The target was a DUF3833 domain-containing protein from the Rhodospirillaceae, and the sequence used may represent a single domain of it: MDMEVRSLTKPQLRLEEYFPGRTRAYGIFQDRFGKLRRRFLVEIAGTLNGSLLTLVENFCYDDGEREQRTWSIKCLDHGLYEGHTDGVLGTAQGAGQENVLNWSYSFALPIGERRWKVRFNDWFFLHEDDVLFNRAEISKFGIRLGEATMVFHKLD

Its binding site consisted of strands and loops in which aromatic and aliphatic side chains lay among lysines and arginines. The starting design was a 94-residue minibinder: SKIIILLVQKDKDTKPLYALVFSEDDDKKITKDGGKVTVTALGLKVTLVADGDDVKATYEQIDGDYKSVKIYQAGDPEVDEDGDTEFAFVVDIS

Backbone model:
Amino acid sequence: MDMEVRSLTKPQLRLEEYFPGRTRAYGIFQDRFGKLRRRFLVEIAGTLNGSLLTLVENFCYDDGEREQRTWSIKCLDHGLYEGHTDGVLGTAQGAGQENVLNWSYSFALPIGERRWKVRFNDWFFLHEDDVLFNRAEISKFGIRLGEATMVFHKLD
Amino acid sequence: SKIIILLVQKDKDTKPLYALVFSEDDDKKITKDGGKVTVTALGLKVTLVADGDDVKATYEQIDGDYKSVKIYQAGDPEVDEDGDTEFAFVVDIS
């Protein structure tokens, strides 16, 4: 193989095109100091009905904890999105362009004894072969608390 | 920043404090007693005490030989949906 740099394509990322069907993601959470705190697997079942995308996410964490989360996502014109899941404060907002999408929201995150209002700022990057990367930053008071990194693979 | 302390002050009459602590090492210890929280991490003992609608922060160096330790409140306190007041304190060590 020639060692010249291959140009990677920028496949169009639309949530309503990527997520219908079954998807699996592998993820890690690192705190603000870079320490690995959790590893997890997510299995996602996506359905599209008109402009409404529903994602049922089933999390399995490395300590055996399980969680289900369901997103309802309105797919708007021009690569824009609005979404909600239990725990979101206000409306989650998404904006996509080419192979990149930003997804951001405020969330009442259960940590320890109570829920803490935190800000999630997620970036998604679509690569060839339907490989999707996500980096999610979690912050409060403008202070970065940690980061989740996920890689998604289509199962169907 | 080496230690981040998030606090909730509940019940204005008794003002109990609840803390979530992020520390560079894993040897942190948190003790809470009503309106007082003590955080031990990185050779520091940080004490946070409810003072009216505010929180006072002090520290004592119990191990190590730090040249500079600064504690400050990040941002203004915020009232959450339950009417509880949230604070953030940052401990910078050099």
């Amino acid at each position: 193989m020639d060692m010249e740099v291959r140009s990677l394509t920028k496949p169009q990322l639309r949530l309503e095109e990527y997520f219908p069907g079954r998807t699996r993601a592998y993820g890690i959470f690192q705190d603000r100091f870079g320490k690995l705190r959790r590893r997890f697997l997510v299995e996602i079942a996506g359905t599209l009905n008109g402009s409404l995308l529903t994602l049922v996410e089933n999390f399995c964490y490395d300590d055996g904890e399980r969680e289900q989360r369901t997103w309802s996502i309105k797919c708007l014109d021009h690569g824009l999105y609005e979404g909600h899941t239990d725990g979101v404060l206000g409306t989650a907002q998404g904006a996509g362009q080419e192979n990149v999408l930003n997804w951001s929201y405020s969330f009442a995150l259960p940590i320890g004894e109570r829920r803490w209002k935190v800000r999630f700022n997620d970036w998604f990057f679509l690569h060839e072969d339907d490989v999707l990367f996500n980096r999610a930053e979690i912050s409060k008071f403008g202070i970065r608390l940690g980061e989740a990194t996920m890689v998604f693979h289509k199962l169907d | 920043s080496k230690i981040i302390i998030l606090l909730v002050q509940k019940d204005k009459d008794t003002k109990p404090l609840y803390a979530l602590v992020f520390s560079e090492d894993d040897d942190k210890k948190i003790t809470k007693d009503g309106g007082k929280v003590t955080v031990t991490a990185l050779g520091l003992k940080v004490t946070l005490v409810a003072d009216g609608d505010d929180v006072k922060a002090t520290y004592e160096q119990i191990d190590g030989d730090y040249k500079s330790v600064k504690i400050y409140q990040a941002g203004d306190p915020e009232v959450d949906e339950d009417g509880d007041t949230e604070f953030a304190f940052v401990v910078d060590i050099s």

In the starting model, binder Ile4, Leu6, Val8, Leu20 and Phe22, on the first two strands, covered target Arg32, Ile111, Arg114, Trp116, Ile143 and Leu145. Binder Glu78, Glu86 and Ala88 gathered around target Phe141. Salt bridges joined binder Asp26 to target Lys35 and Arg37, binder Asp80 to target Arg114, and binder Glu86 to target Lys140. However plausible they appear, all structures and binding effects described here were computed rather than measured. Each mutant was built on, and compared with, the best design so far, called the incumbent.

The substitutions p.Phe22Met/p.Glu86Asp in the binder strengthened predicted binding to the target. On strand 2, Met22 kept the contact with target Leu145 and also reached target Arg32. On strand 9, the shorter Asp86 retained the salt bridge to target Lys140 and the contact with target Phe141, and now rested against that lysine too. The pose shifted, with binder Ile5 replacing Ile4 against target Arg32 and Ile143, and binder Ile3 meeting target Phe33. The gain may have come from this new seating, and neither substitution could be credited alone. This mutant became the incumbent.

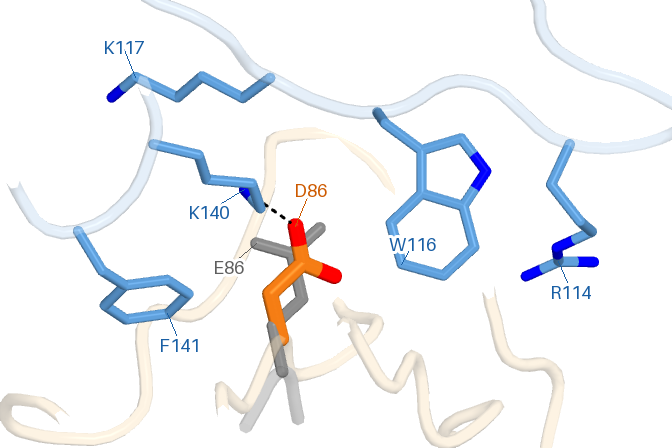
The p.Glu86Asp substitution, with the old side chain in gray, the new one in orange, and target Arg114, Trp116, Lys117, Lys140 and Phe141 in blue. Only one of the repeated predictions is pictured each time, with dashes for its possible hydrogen bonds; the text goes by what most predictions agree on, which may be fewer bonds.

With p.Gln9Trp/p.Ala88Ser, the modelled association seemed to deteriorate sharply. On strand 1, binder Gln9 had hydrogen-bonded to target Arg114 and the backbone of target Arg115. Tryptophan still lay against target Arg114 and Trp116 but made neither bond, suggesting that bulk could not replace the amide. Binder Ser88 kept alanine's contact with target Phe141. The incumbent stayed.

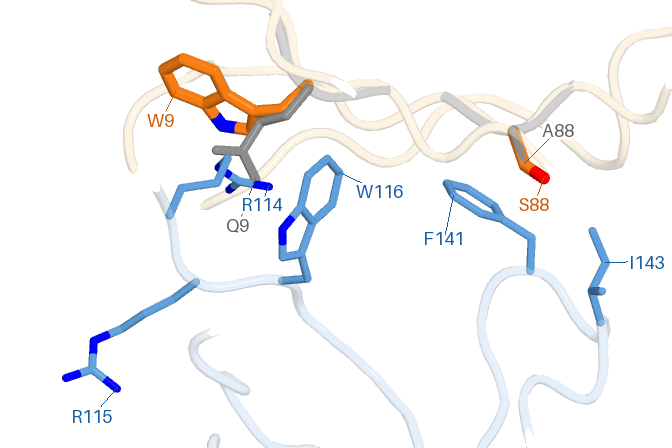
The p.Gln9Trp/p.Ala88Ser substitutions beside target Arg114, Arg115, Trp116, Phe141 and Ile143.

Under p.Glu24Pro/p.Ile30Val, the predicted interaction was essentially undisturbed. In a binder loop, Pro24 leaned on target Phe33 as glutamate had, so that contact apparently needed no charge. Binder position 30, on strand 3, had no lasting contact in either form. Neither substitution was kept.

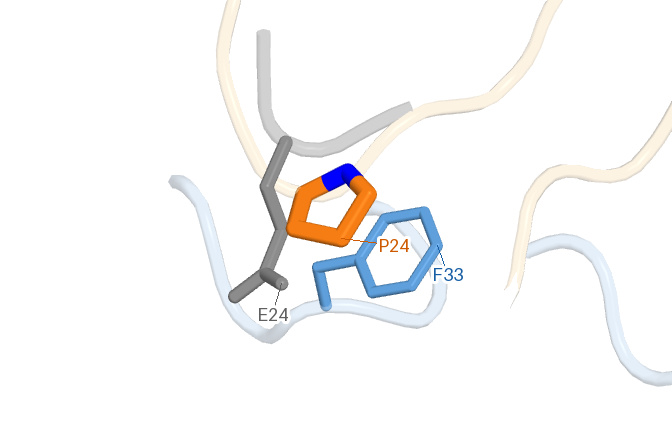
The p.Glu24Pro substitution beside target Phe33.

Computed binding after p.Met22Arg/p.Asp26Glu/p.Glu78Gln was much weaker. Binder Arg22 gave up methionine's contacts with target Arg32 and Leu145, plausibly because a positive charge suited neither neighbour. In the binder loop, Glu26 bridged to target Arg37 as well as Lys35, while Gln78 on strand 8 stayed against target Phe141. Binder Ile3 and Ile5 lost their contacts as Ile4 and Leu6 regained earlier ones. The mutant was discarded.

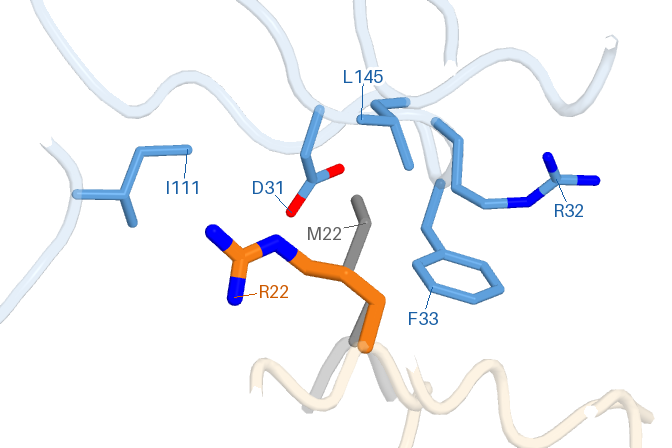
The p.Met22Arg substitution among target Asp31, Arg32, Phe33, Ile111 and Leu145.

Introducing p.Leu7Phe/p.Ala19Leu/p.Ala74Tyr made predicted binding far weaker. On strand 1, binder Leu7 had nestled among target Trp116, Lys140 and Leu145, whereas Phe7 in this model only grazed the tryptophan, as did binder position 19 before and after. The binder's new loop residue Tyr74 settled against target Phe141 and Ile143, but binder Ile3 and Ile5 lost their contacts. The enlarged side chains may together have unsettled the fit, and the incumbent was retained.

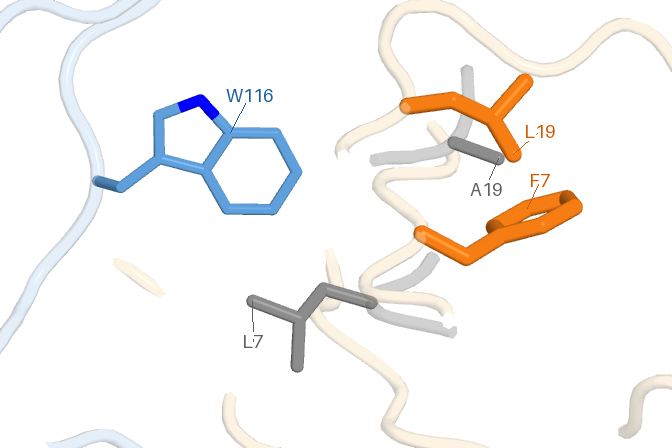
The p.Leu7Phe/p.Ala19Leu substitutions near target Trp116, with the old binder laid onto the new pose.

Once p.Met22Tyr/p.Ser23Pro/p.Phe87Met was made, the binder was expected to bind far worse. Binder Tyr22 touched target Leu145 but not Arg32. Binder Pro23 pressed against target Phe33, while binder Ile3 and Glu24 lost that ring and binder Asp26 lost its bridge to target Lys35. Proline's restricted backbone may have reshaped the loop, although its effect was not isolated. Binder position 87 remained marginal to the interface, and nothing was carried forward.

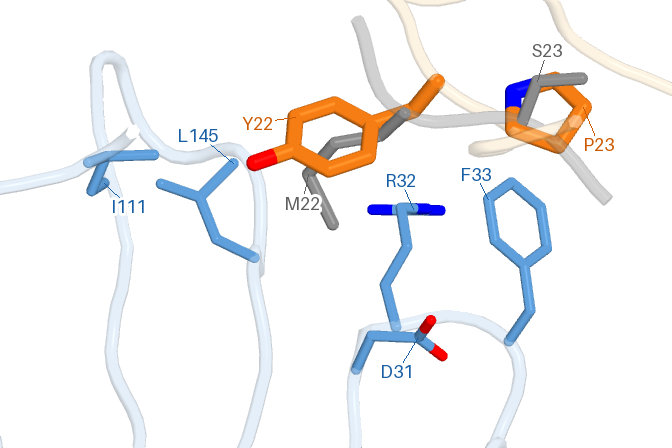
The p.Met22Tyr/p.Ser23Pro substitutions with target Asp31, Arg32, Phe33, Ile111 and Leu145.

The pair p.Gln9Arg/p.Asp11Gln in the binder weakened predicted binding. Both strand 1 positions lost steady contact with the target, removing the hydrogen bonds of binder Gln9 and the salt bridge from binder Asp11 to target Arg114. Adding a positive charge and removing a negative one beside that arginine was probably unfavorable. The incumbent stood.

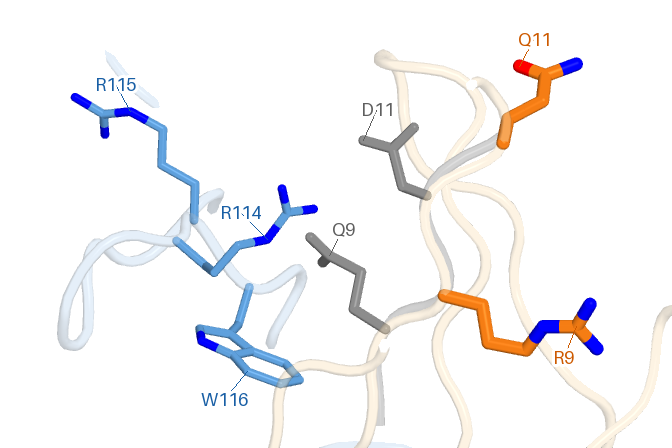
The p.Gln9Arg/p.Asp11Gln substitutions with target Arg114, Arg115 and Trp116.

With p.Leu7Pro/p.Ala19Val/p.Phe87Tyr, the computed association seemed to deteriorate. Binder Pro7 kept none of leucine's contacts with target Trp116, Lys140 and Leu145, and neighbouring contacts rearranged. Proline lacks the backbone hydrogen used in strand pairing, so it may also have distorted strand 1. Binder Val19 and Tyr87 only brushed the target, like their predecessors. This mutant was set aside.

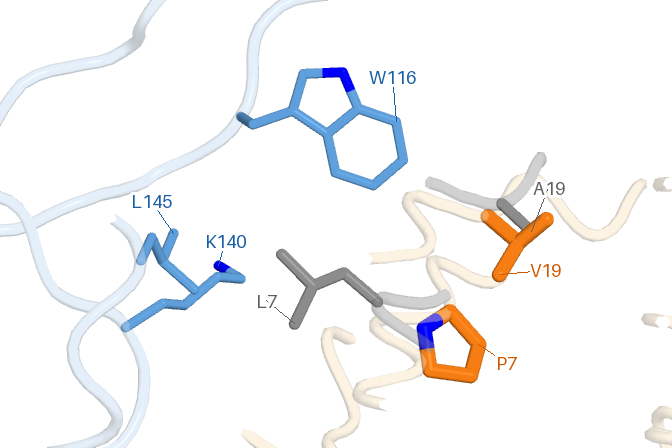
The p.Leu7Pro/p.Ala19Val substitutions near target Trp116, Lys140 and Leu145.

Due to p.Pro16Asp/p.Met22Phe/p.Ala74His, the predicted interaction was reinforced. Binder Ala74 had scarcely reached target Phe141 and Ile143, but histidine lay against both and hydrogen-bonded to the Phe141 backbone. A compact ring with polar nitrogens plausibly suited this mix of nonpolar side chains and accessible backbone, though the credit could not be separated. The restored binder Phe22 kept target Leu145 but not Arg32, and binder position 16 on strand 2 stayed off the interface. This mutant became the incumbent.

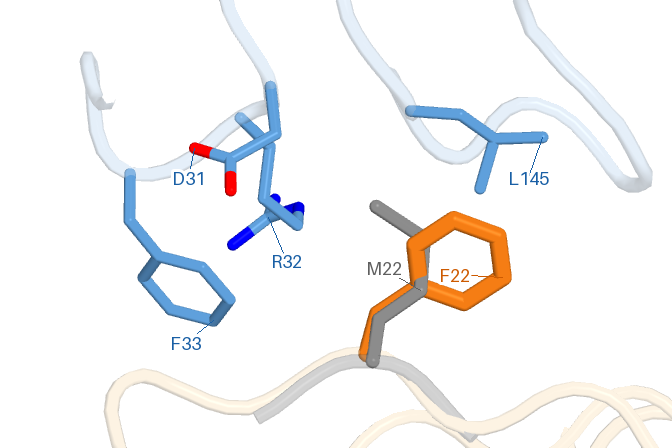
The p.Met22Phe substitution beside target Asp31, Arg32, Phe33 and Leu145.

Modelled binding after p.Leu7Phe/p.Asp84Met was about the same. Here binder Phe7 kept all of leucine's partners and added target Phe141. On strand 9, Met84 exchanged a salt bridge with target Arg114 for simple packing, and binder Asp11 also lost its bridge to that arginine. Gains and losses may have cancelled, and the incumbent remained.

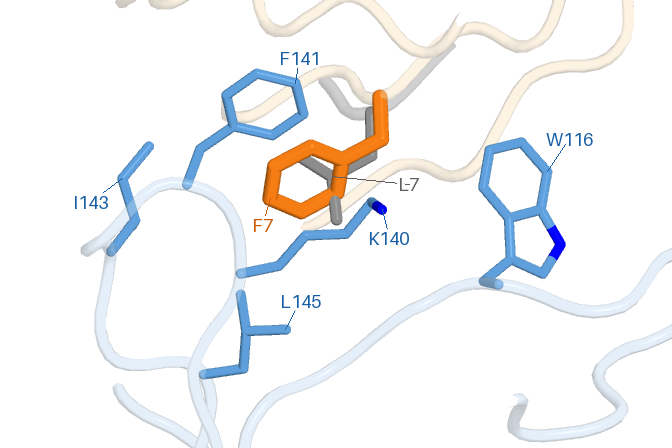
The p.Leu7Phe substitution among target Trp116, Lys140, Phe141, Ile143 and Leu145.

The combination p.Phe22Tyr/p.Asp86Phe/p.Ala88Lys made predicted binding much weaker. Binder Phe86 met target Trp116 instead of Lys140 and Phe141, forfeiting the salt bridge. Binder Lys88 bonded to the backbone of target Phe141, while binder His74 lost both its bond and its packing there. Binder Tyr22 still touched target Leu145. Disruption around the target's Phe141 loop was therefore a likely cause, and the mutant was dropped.

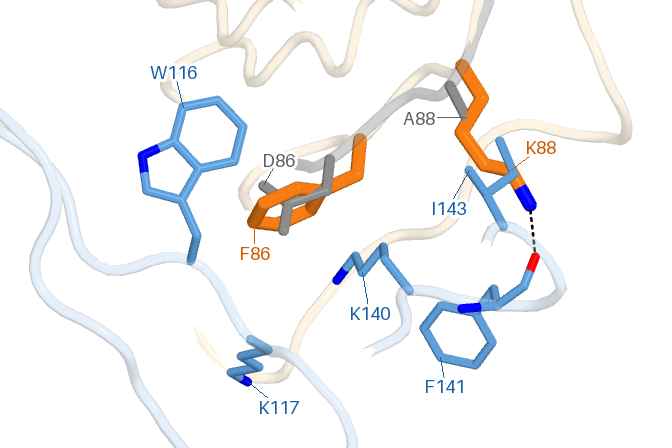
The p.Asp86Phe/p.Ala88Lys substitutions with target Trp116, Lys117, Lys140, Phe141 and Ile143.

When p.Leu7Phe/p.Tyr72Arg was made, the binder was expected to bind about equally well. Binder Phe7 again added target Phe141, while binder position 72 on strand 7 had no stable contact before or after. The larger ring thus seemed tolerated without clear benefit, and neither substitution was adopted.

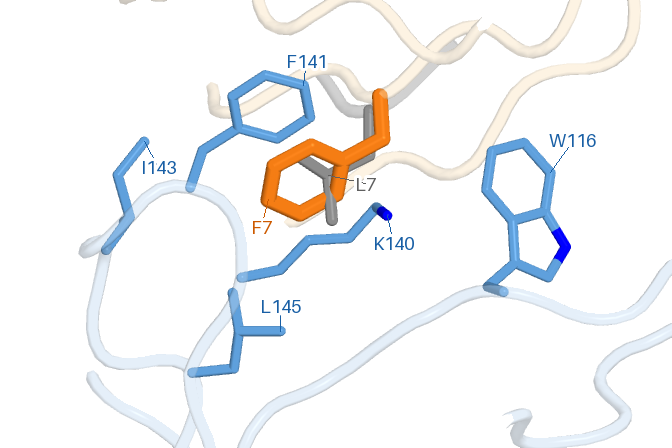
The p.Leu7Phe substitution in this mutant, beside target Trp116, Lys140, Phe141, Ile143 and Leu145.

The substitutions p.Tyr18Arg/p.Leu20Met/p.Asp86Gln in the binder weakened computed binding. On strand 2, Arg18 still lay against target Arg114 but brought a like charge close to it, and binder Gln9 lost its hydrogen bond to that residue. Binder Gln86 reduced the salt bridge with target Lys140 to a hydrogen bond, while binder Met20 preserved the contacts with target Ile111 and Trp116. Poorer charge matching was a reasonable explanation. The incumbent was unchanged.

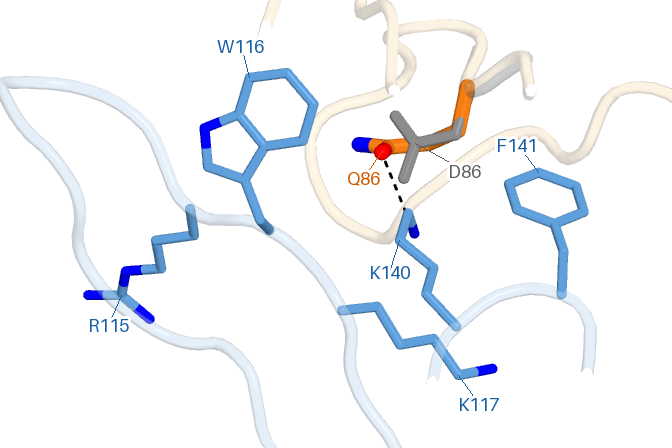
The p.Asp86Gln substitution with target Arg115, Trp116, Lys117, Lys140 and Phe141.

With p.Ala19Leu/p.Glu78Arg, the predicted association seemed to deteriorate greatly. Local contacts did not explain this, since binder Leu19 still only skimmed target Trp116 and binder Arg78 still met target Phe141. The pose shifted, however, and binder Ile3 and Ile5 lost their partners, perhaps because of the charge reversal facing a positive site. The mutant was not kept.

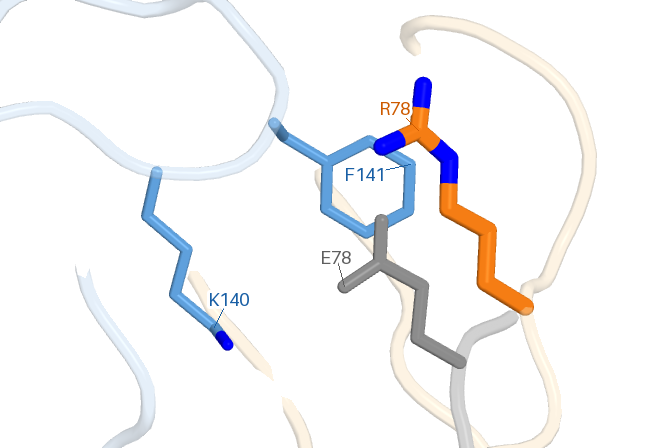
The p.Glu78Arg substitution near target Lys140 and Phe141.

Following p.Leu7Phe/p.Asp11Asn/p.Ala19Leu, the modelled interaction was largely undisturbed, and the incumbent stayed. Binder Phe7 again reached target Phe141, Asn11 lost the bridge to target Arg114, and Leu19 remained peripheral. Tolerance of these changes cast suspicion on binder Tyr74, Arg9 and Arg78 in the earlier mutants, although differing companion substitutions prevented firm attribution.

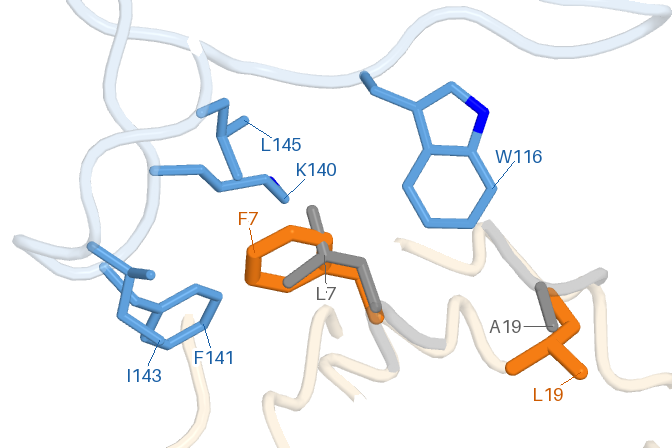
The p.Leu7Phe/p.Ala19Leu substitutions among target Trp116, Lys140, Phe141, Ile143 and Leu145.

The best design overall carried p.Pro16Asp/p.Ala74His/p.Glu86Asp relative to the start, position 22 having returned to phenylalanine. Its interface was modelled with confidence, and it was predicted to bind far better than the starting design. Its sequence was: SKIIILLVQKDKDTKDLYALVFSEDDDKKITKDGGKVTVTALGLKVTLVADGDDVKATYEQIDGDYKSVKIYQHGDPEVDEDGDTDFAFVVDIS

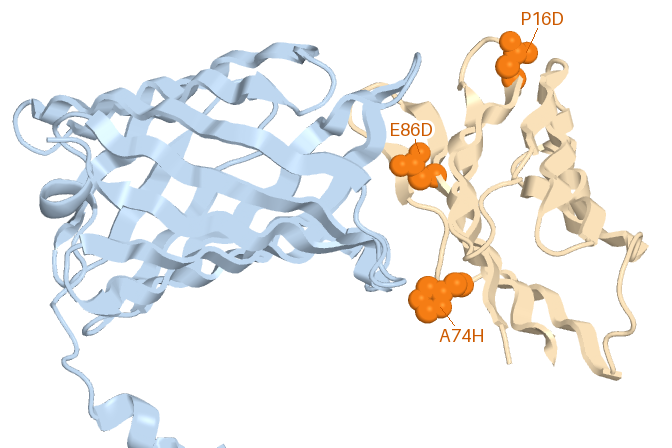
The whole final complex, with the target in pale blue, the binder in pale orange and the side chains that differ from the start as orange spheres.

Taken together, the predictions favored a binder with nonpolar strands bordered by polar and acidic residues. Binder Ile3, Ile5, Leu7, Leu20 and Phe22 covered target Phe33, Ile111, Trp116, Ile143 and Leu145, with phenylalanine usually tolerated at binder position 7 and methionine acceptable at 22. Near target Arg114 and Arg115, the models favored a hydrogen-bonding glutamine at binder position 9, whereas the acids at 11 and 84 appeared replaceable, at least alongside Phe7. Around target Lys140 and Phe141, they favored histidine at binder position 74, glutamate at 78, aspartate at 86 and a small alanine at 88.

Because substitutions always came in groups, the warnings were inferences too. The predictions disfavored mutants that placed positive charge at binder positions 9, 18, 22, 78 or 88, removed the acid at 86, introduced proline at 7 or 23, or put tyrosine at 22 or 74.